# Side-chain swaps in a nanobody against a leucine-rich repeat protein

The target is a leucine-rich repeat domain-containing protein from Bacillota, possibly a single domain of it.

Target sequence: MEETKREVLDVKDGNISKLNVSRGEDLAELYAQNNMLQELDLSANKKLKILECSGNPLRFIKAAAPGSDGMTLISLEAGRGGYVSLKLAPGVQQYNAEPDEGFEFDGWYDELGDRLCKDPVWNDTCGAGRTIVAWFRSK

Starting nanobody, numbered sequentially along the chain: EVQLVESGGGQVETGGSLRLSCQASGSTFSDYWMAWFRQRPGKEREFVATISSSSLSITYGSSVKGRFTISRDNAKSTVYLQMNSLKPEDTAVYYCYAFEYLDKSWGQGTQVTVSS

Backbone model:
């Protein structure tokens, strides 16, 4: 990663299929909307406070939980039939699930297979870290 | 329903290592999240480790973190648990667990015994 001192990176609407910011130690704001990203690993970006990544075919997102100094992680995966995104802002830790055509969202499930939330847009007020999967079902 | 068969259990001295395997059959293995649980004598079944279908999300129980490593080989439909620096407290029946959406399956278990 060039520019390890960069605090803001705006690459929205860019037809980007891969984004590696693992060396961006000072990155605080990332705008990556409307690209072709399938994965996004921000676990090394411990200072990240603002994240926008909607409009990507993301099946995997990992980020340091805000305020945890990298001690806890948010890990989202998408099951078959849809995509996920993560929104971070001051006071906001929001998980979004976007079903493909022919599918509908069922729920967010933990790493043990238990459903935690039925809403495709989940504003998590209790968790610093999460390992969860969005499951979808065929219509 | 996916069928799960564990192997690789046995007796080992404190500080030793074992590698458990869990072979899956009957379904598309690559769609499943895989996990290991264990049941120590007189205790409830407890979480050990999980690995997502993509292998990108891996979580460990606090008592095994740093000593155990979960991995998978989708071509062989197999999940592994490498157990290093074993302690008597690790003595348990170890169970393989798989889930994909609502489809959940348990293996029959393999005994691990760690002697002092």
């Amino acid at each position: 990663m060039e520019e390890t001192k960069r605090e803001v990176l705006d690459v929205k609407d860019g037809n980007i299929s891969k984004l590696n910011v693992s060396r961006g130690e000072d990155l605080a704001e990332l705008y990556a909307q409307n690209n072709m990203l399938q994965e996004l690993d921000l676990s090394a970006n411990k200072k990240l406070k603002i994240l926008e990544c909607s409009g990507n075919p993301l099946r995997f997102i990992k980020a340091a939980a805000p305020g945890s100094d990298g001690m806890t992680l948010i890990s989202l995966e998408a099951g078959r039939g849809g995509y996920v995104s993560l929104k971070l802002a001051p006071g906001v830790q929001q998980y979004n699930a976007e079903p493909d055509e022919g599918f509908e969202f069922d729920g967010w499930y933990d790493e043990l297979g238990d459903r935690l939330c039925k809403d495709p847009v989940w504003n998590d007020t209790c968790g610093a870290g999460r390992t969860i999967v969005a499951w979808f079902r065929s219509k | 329903e996916v069928q799960l068969v564990e192997s690789g259990g046995g007796q080992v001295e404190t500080g030793g290592s074992l590698r458990l395997s869990c072979q899956a059959s009957g379904s598309t293995f690559s769609d499943y999240w895989m996990a290991w649980f264990r049941q120590r004598p007189g205790k409830e079944r407890e979480f050990v480790a999980t690995i997502s279908s993509s292998s990108l999300s891996i979580t460990y129980g606090s008592s095994v973190k740093g000593r155990f490593t979960i991995s998978r080989d989708n071509a062989k439909s197999t999940v592994y648990l490498q157990m290093n620096s074993l302690k008597p407290e690790d003595t348990a029946v170890y169970y393989c667990y798989a889930f994909e959406y609502l489809d959940k399956s348990w293996g029959q278990g393999t005994q691990v015994t760690v002697s002092s």

All structures and effects on binding here were computed from predicted interfaces, and none was measured.

Mutant 1. For the binder carrying S52W, predicted association was strongly disfavored relative to the starting design. S52, in CDR2, had hydrogen-bonded to target E77. With tryptophan the complex could not be modelled reliably, perhaps because the bulky ring did not fit where a small hydroxyl had sat.

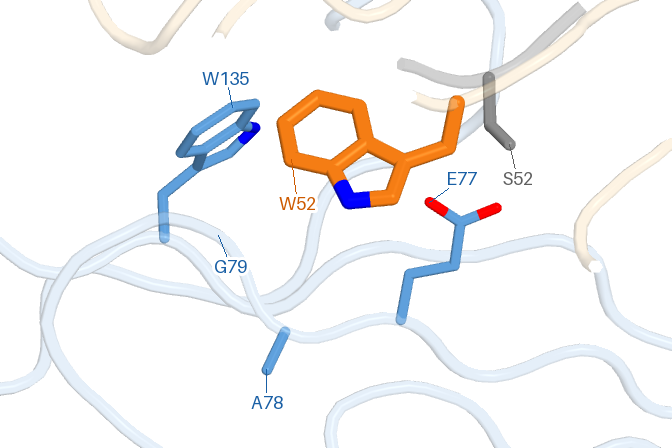
Binder swap S52W near target E77 and W135, with the old side chain gray, the new one orange and target residues blue. These views use one predicted model apiece and draw its polar contacts as dashes; only those that persist from model to model count as bonds in the text.

Mutant 2. Versus the starting design, the S57T variant was predicted to be the stronger binder, and it became the current lead. S57, in CDR2, had hydrogen-bonded to target S75 and E77, while threonine bonded only to E77. The contacts did not explain the gain, though threonine's branched side chain may have steadied the local backbone.

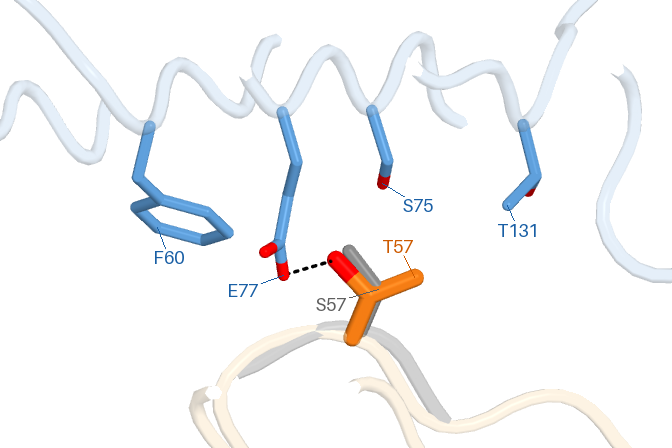
Binder swap S57T beside target F60, S75 and E77.

Mutant 3. Y97S brought a large loss in predicted affinity. Y97, at the base of CDR3, had hydrogen-bonded to the backbone of target L112. Serine made no lasting contact, presumably because its hydroxyl could not reach as far.

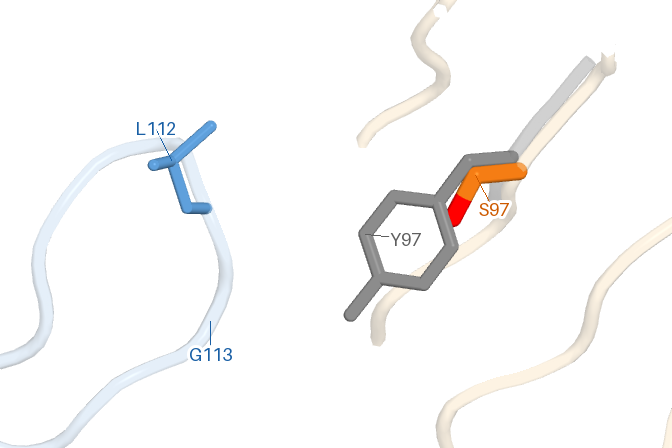
Binder swap Y97S with target L112 and G113.

Mutant 4. S54H, compared with the current lead, produced much looser binding in the model. S54, another CDR2 residue, had hydrogen-bonded to target E77, whereas histidine found no stable partner. The size and placement of the polar group seemed to matter here.

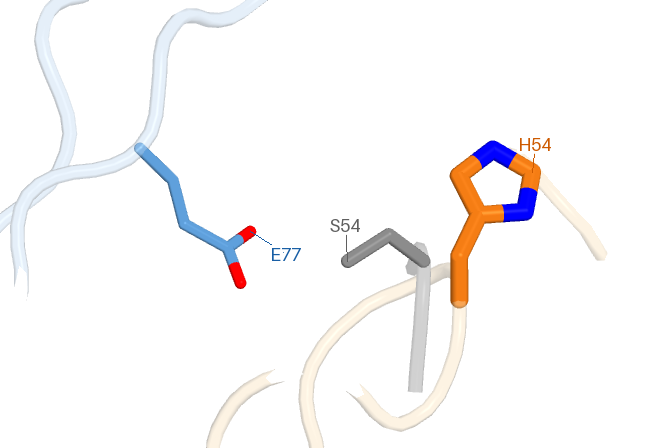
Binder swap S54H with target E77.

Mutant 5. In terms of predicted binding, W33A was a long step backward. W33, in CDR1, had rested against target E77, E111, T131 and V133, spanning strand and loop residues. Alanine left the docking uncertain, suggesting that the broad indole ring anchored the interface.

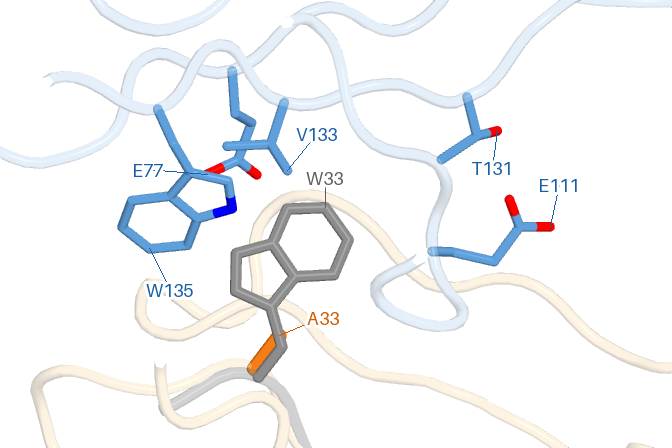
Binder swap W33A, overlaid on the earlier design's pose, with target E77, E111, T131 and V133.

Mutant 6. With L56S, modelled association was far less favorable than for the current lead. L56, in CDR2, had leaned on target F60, and serine still touched it. The contacts alone did not account for the drop, but a small polar side chain probably covered the aromatic ring less well.

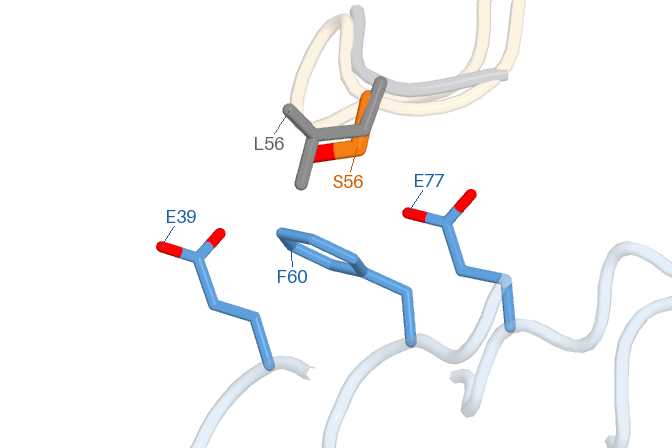
Binder swap L56S near target E39, F60 and E77.

Mutant 7. The F99Y variant was expected to bind more strongly than the current lead, and took its place. F99, in CDR3, had lain against target E111, L112 and G113. Tyrosine kept these contacts, hydrogen-bonded to the target's D110 backbone, and both touched and hydrogen-bonded to target W135. Binder Y97 also settled against target L112. The added hydroxyl apparently found polar partners without disturbing the ring's fit.

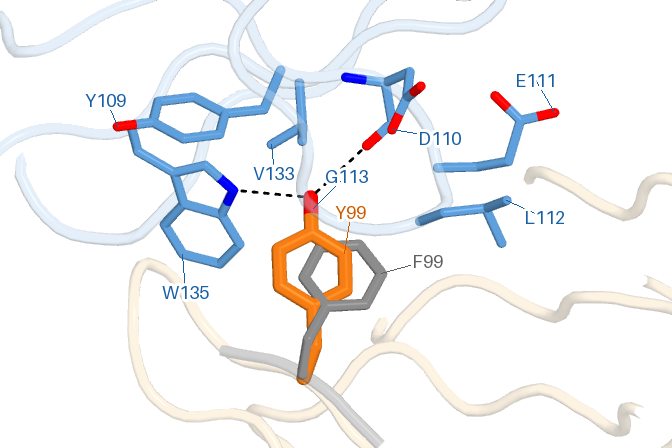
Binder swap F99Y with target D110 through G113 and W135.

Mutant 8. S52K caused a steep fall in computed affinity. Lysine replaced the serine's hydrogen bond to target E77 with a salt bridge, but binder S54 lost its own bond to E77, and binder Y101 lost contact with target Y109. As with tryptophan, a larger side chain seemed hard to accommodate, even with a complementary charge.

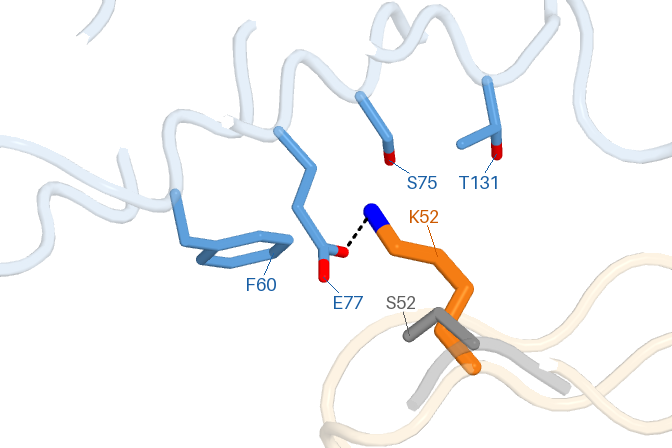
Binder swap S52K near target F60, S75 and E77.

Mutant 9. S53G produced tighter predicted binding and joined S57T and F99Y in the current lead. Neither serine nor glycine at this CDR2 position touched the target consistently, so contacts offered no explanation. Glycine's backbone freedom may have helped the loop present its neighboring residues.

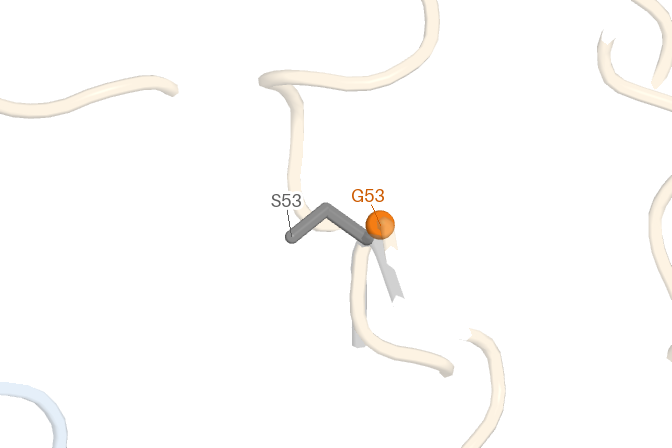
Binder swap S53G, with no target residue close enough to be drawn.

Mutant 10. For modelled binding, Y97D was a major setback. Y97 had by now both touched target L112 and hydrogen-bonded to its backbone. Aspartate gave no dependable binding orientation. Like serine, it probably lacked the reach, and its charge would have been unwelcome beside a leucine and near the acidic residues of that target loop.

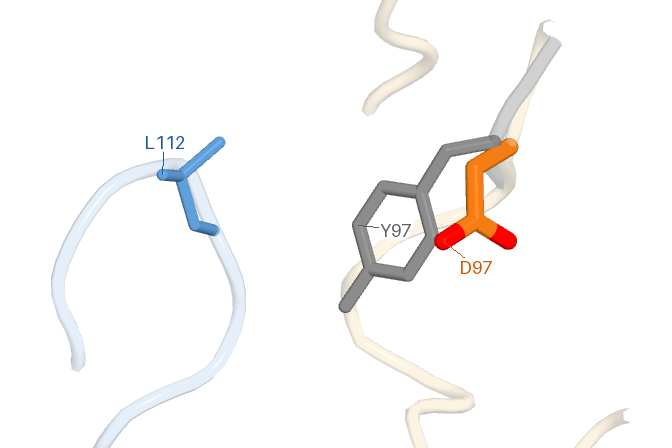
Binder swap Y97D, overlaid on the earlier design's pose, with target L112.

Mutant 11. For the binder carrying the reversion Y99F, predicted association was disfavored relative to the current lead. Phenylalanine still met target E111, L112 and G113, but lost the bond to the D110 backbone and all contact with W135. A salt bridge from binder K104 to target D114 did not compensate. Since the two residues differ only by a hydroxyl, this supported that group as the source of the earlier gain.

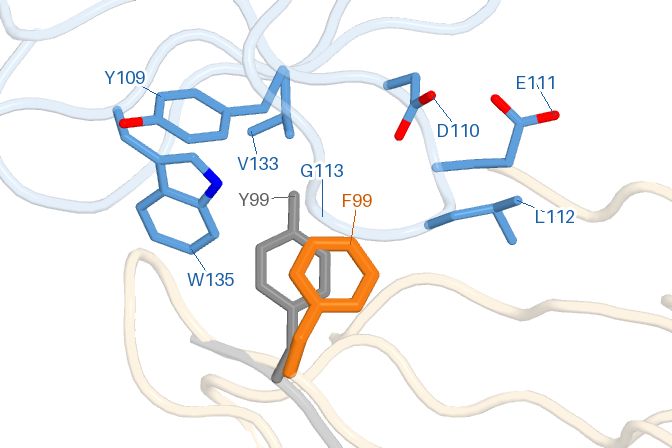
Binder swap Y99F with target D110 through G113 and W135.

Mutant 12. Versus the current lead, the T57V variant was predicted to be a much weaker binder. Valine has nearly threonine's shape but no hydroxyl. It touched target F60 instead of hydrogen-bonding to target E77, and binder S54 lost its bond to E77 too. Branching evidently helped only when the hydroxyl stayed.

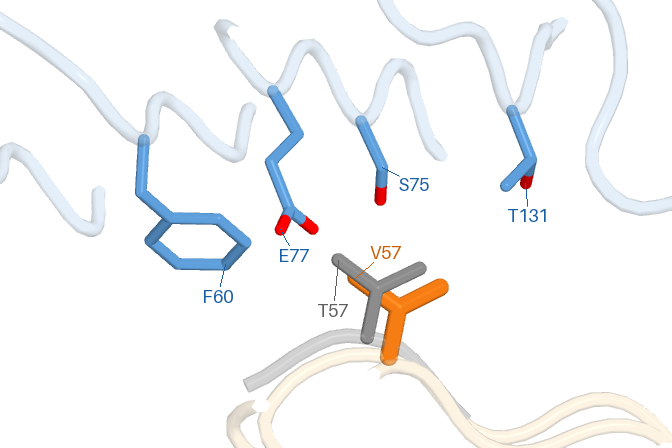
Binder swap T57V beside target F60, S75 and E77.

Mutant 13. E100D gave a large loss in expected affinity. E100, in CDR3, had formed a salt bridge with target R80 and lain against target W135. Aspartate, one carbon shorter, kept only the W135 contact. Binder Y99 gained a bond to the target's E111 backbone, but binder W33 lost target T131, binder F37 lost target L112, and binder Y97 lost its bond to the L112 backbone. The same charge at shorter reach seemed to unsettle the wider interface.

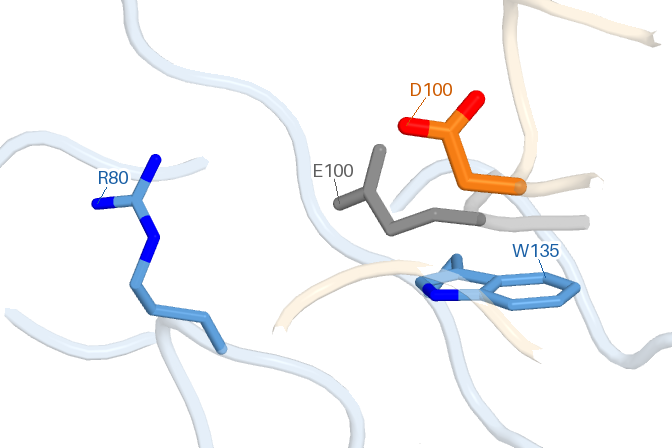
Binder swap E100D with target R80 and W135.

Mutant 14. W33H, compared with the current lead, produced far looser computed binding. Tryptophan had covered target E77, E111, T131, V133 and W135. Histidine only grazed this patch and missed T131, although binder K104 gained a salt bridge to target D114. A smaller, more polar ring apparently could not fill the space.

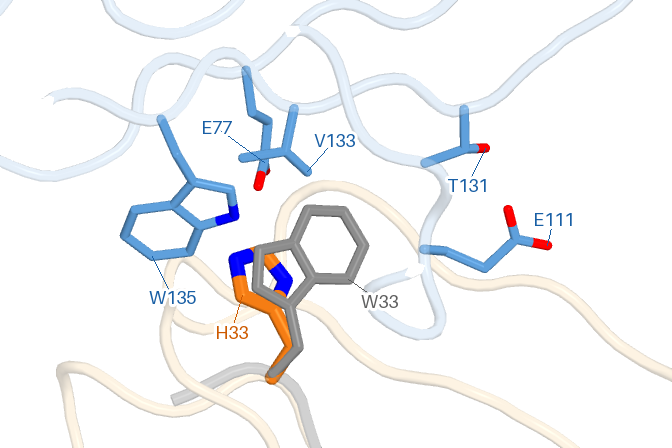
Binder swap W33H with target E77, E111, T131, V133 and W135.

Mutant 15. In terms of predicted binding, W33I fell well behind the current lead. Of the tryptophan's partners, isoleucine merely brushed target E111 and V133. Binder S54 also lost its bond to target E77, and binder Y101 its contact with target Y109. Together with alanine and histidine, this suggested that the site needed a large, flat surface.

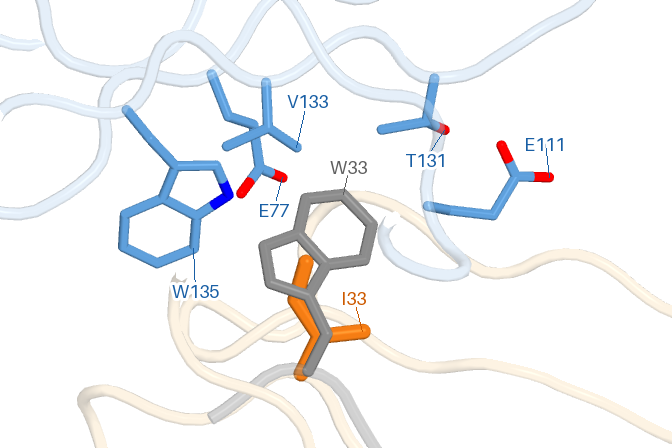
Binder swap W33I with target E77, E111, T131, V133 and W135.

Mutant 16. With D31E, modelled association was on par with the current lead, which was kept. D31, in CDR1, had formed a salt bridge with target R80, while glutamate made only glancing contact with target R59, R80 and W135. That bridge seemed dispensable, at least while an acidic residue remained.

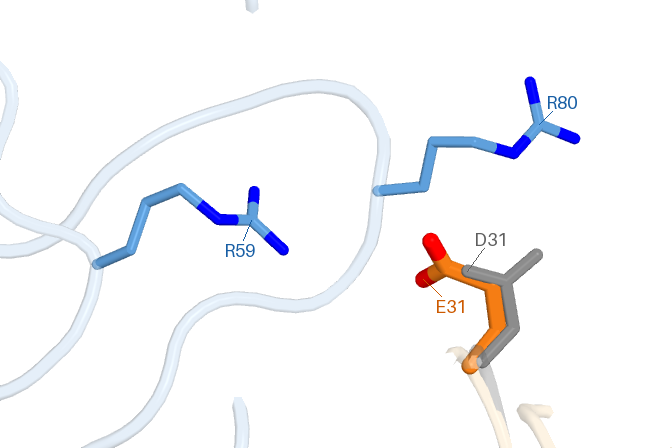
Binder swap D31E with target R59 and R80.

Mutant 17. The Y101A variant was expected to bind far more weakly than the current lead. Y101, in CDR3, had hydrogen-bonded to target D106 and nestled against target D106, Y109, W135 and R137. Alanine retained only W135. Binder Y99 gained a bond to the target's E111 backbone but lost its bond to W135, binder E100 lost its bridge to target R80, and binder Y97 no longer rested on target L112. The tyrosine probably also braced the rest of CDR3.

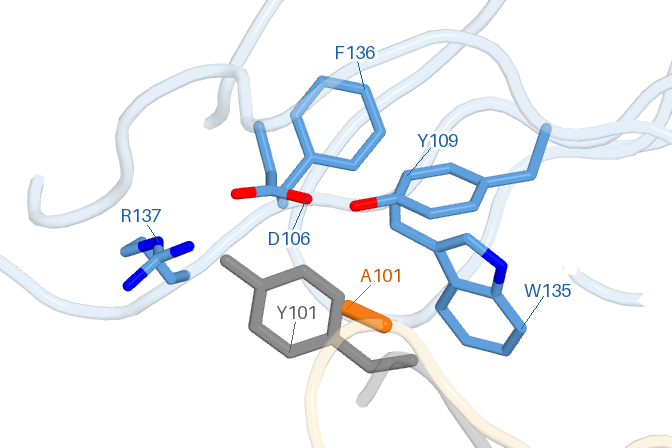
Binder swap Y101A with target D106, Y109, W135 and R137.

The best design overall carried S53G, S57T and F99Y. It was predicted to bind far better than the starting nanobody, with a confidently modelled interface.

Final sequence: EVQLVESGGGQVETGGSLRLSCQASGSTFSDYWMAWFRQRPGKEREFVATISGSSLTITYGSSVKGRFTISRDNAKSTVYLQMNSLKPEDTAVYYCYAYEYLDKSWGQGTQVTVSS

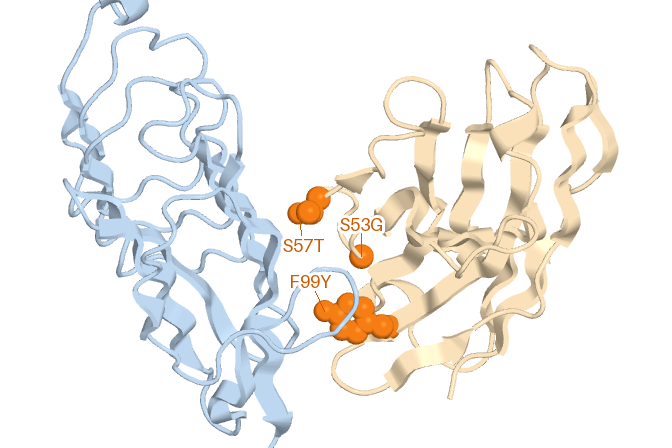
The whole final complex, with the target pale blue, the binder pale orange and side chains that differ from the start as orange spheres.

Against this target, the predictions favor large aromatics over the strands and the D110–G113 loop. The binder does best with tryptophan at 33 to cover the patch around target V133, tyrosine at 97 to reach target L112, tyrosine at 99 to bond with target D110 and W135, and tyrosine at 101 to meet target D106. Framework residues F37 and F47 also contact target L112, though neither was varied.

Around target E77, the predictions favor small hydroxyl side chains on the binder: serine at 52 and 54, and threonine at 57. They also favor glycine at 53, leucine at 56 against target F60, and glutamate at 100, long enough to reach target R80. Binder position 31 tolerates either acidic residue. The swaps to avoid are those that shrink the aromatics, L56 or E100, add bulk at 52 or 54, or remove the hydroxyl at 57 or 99.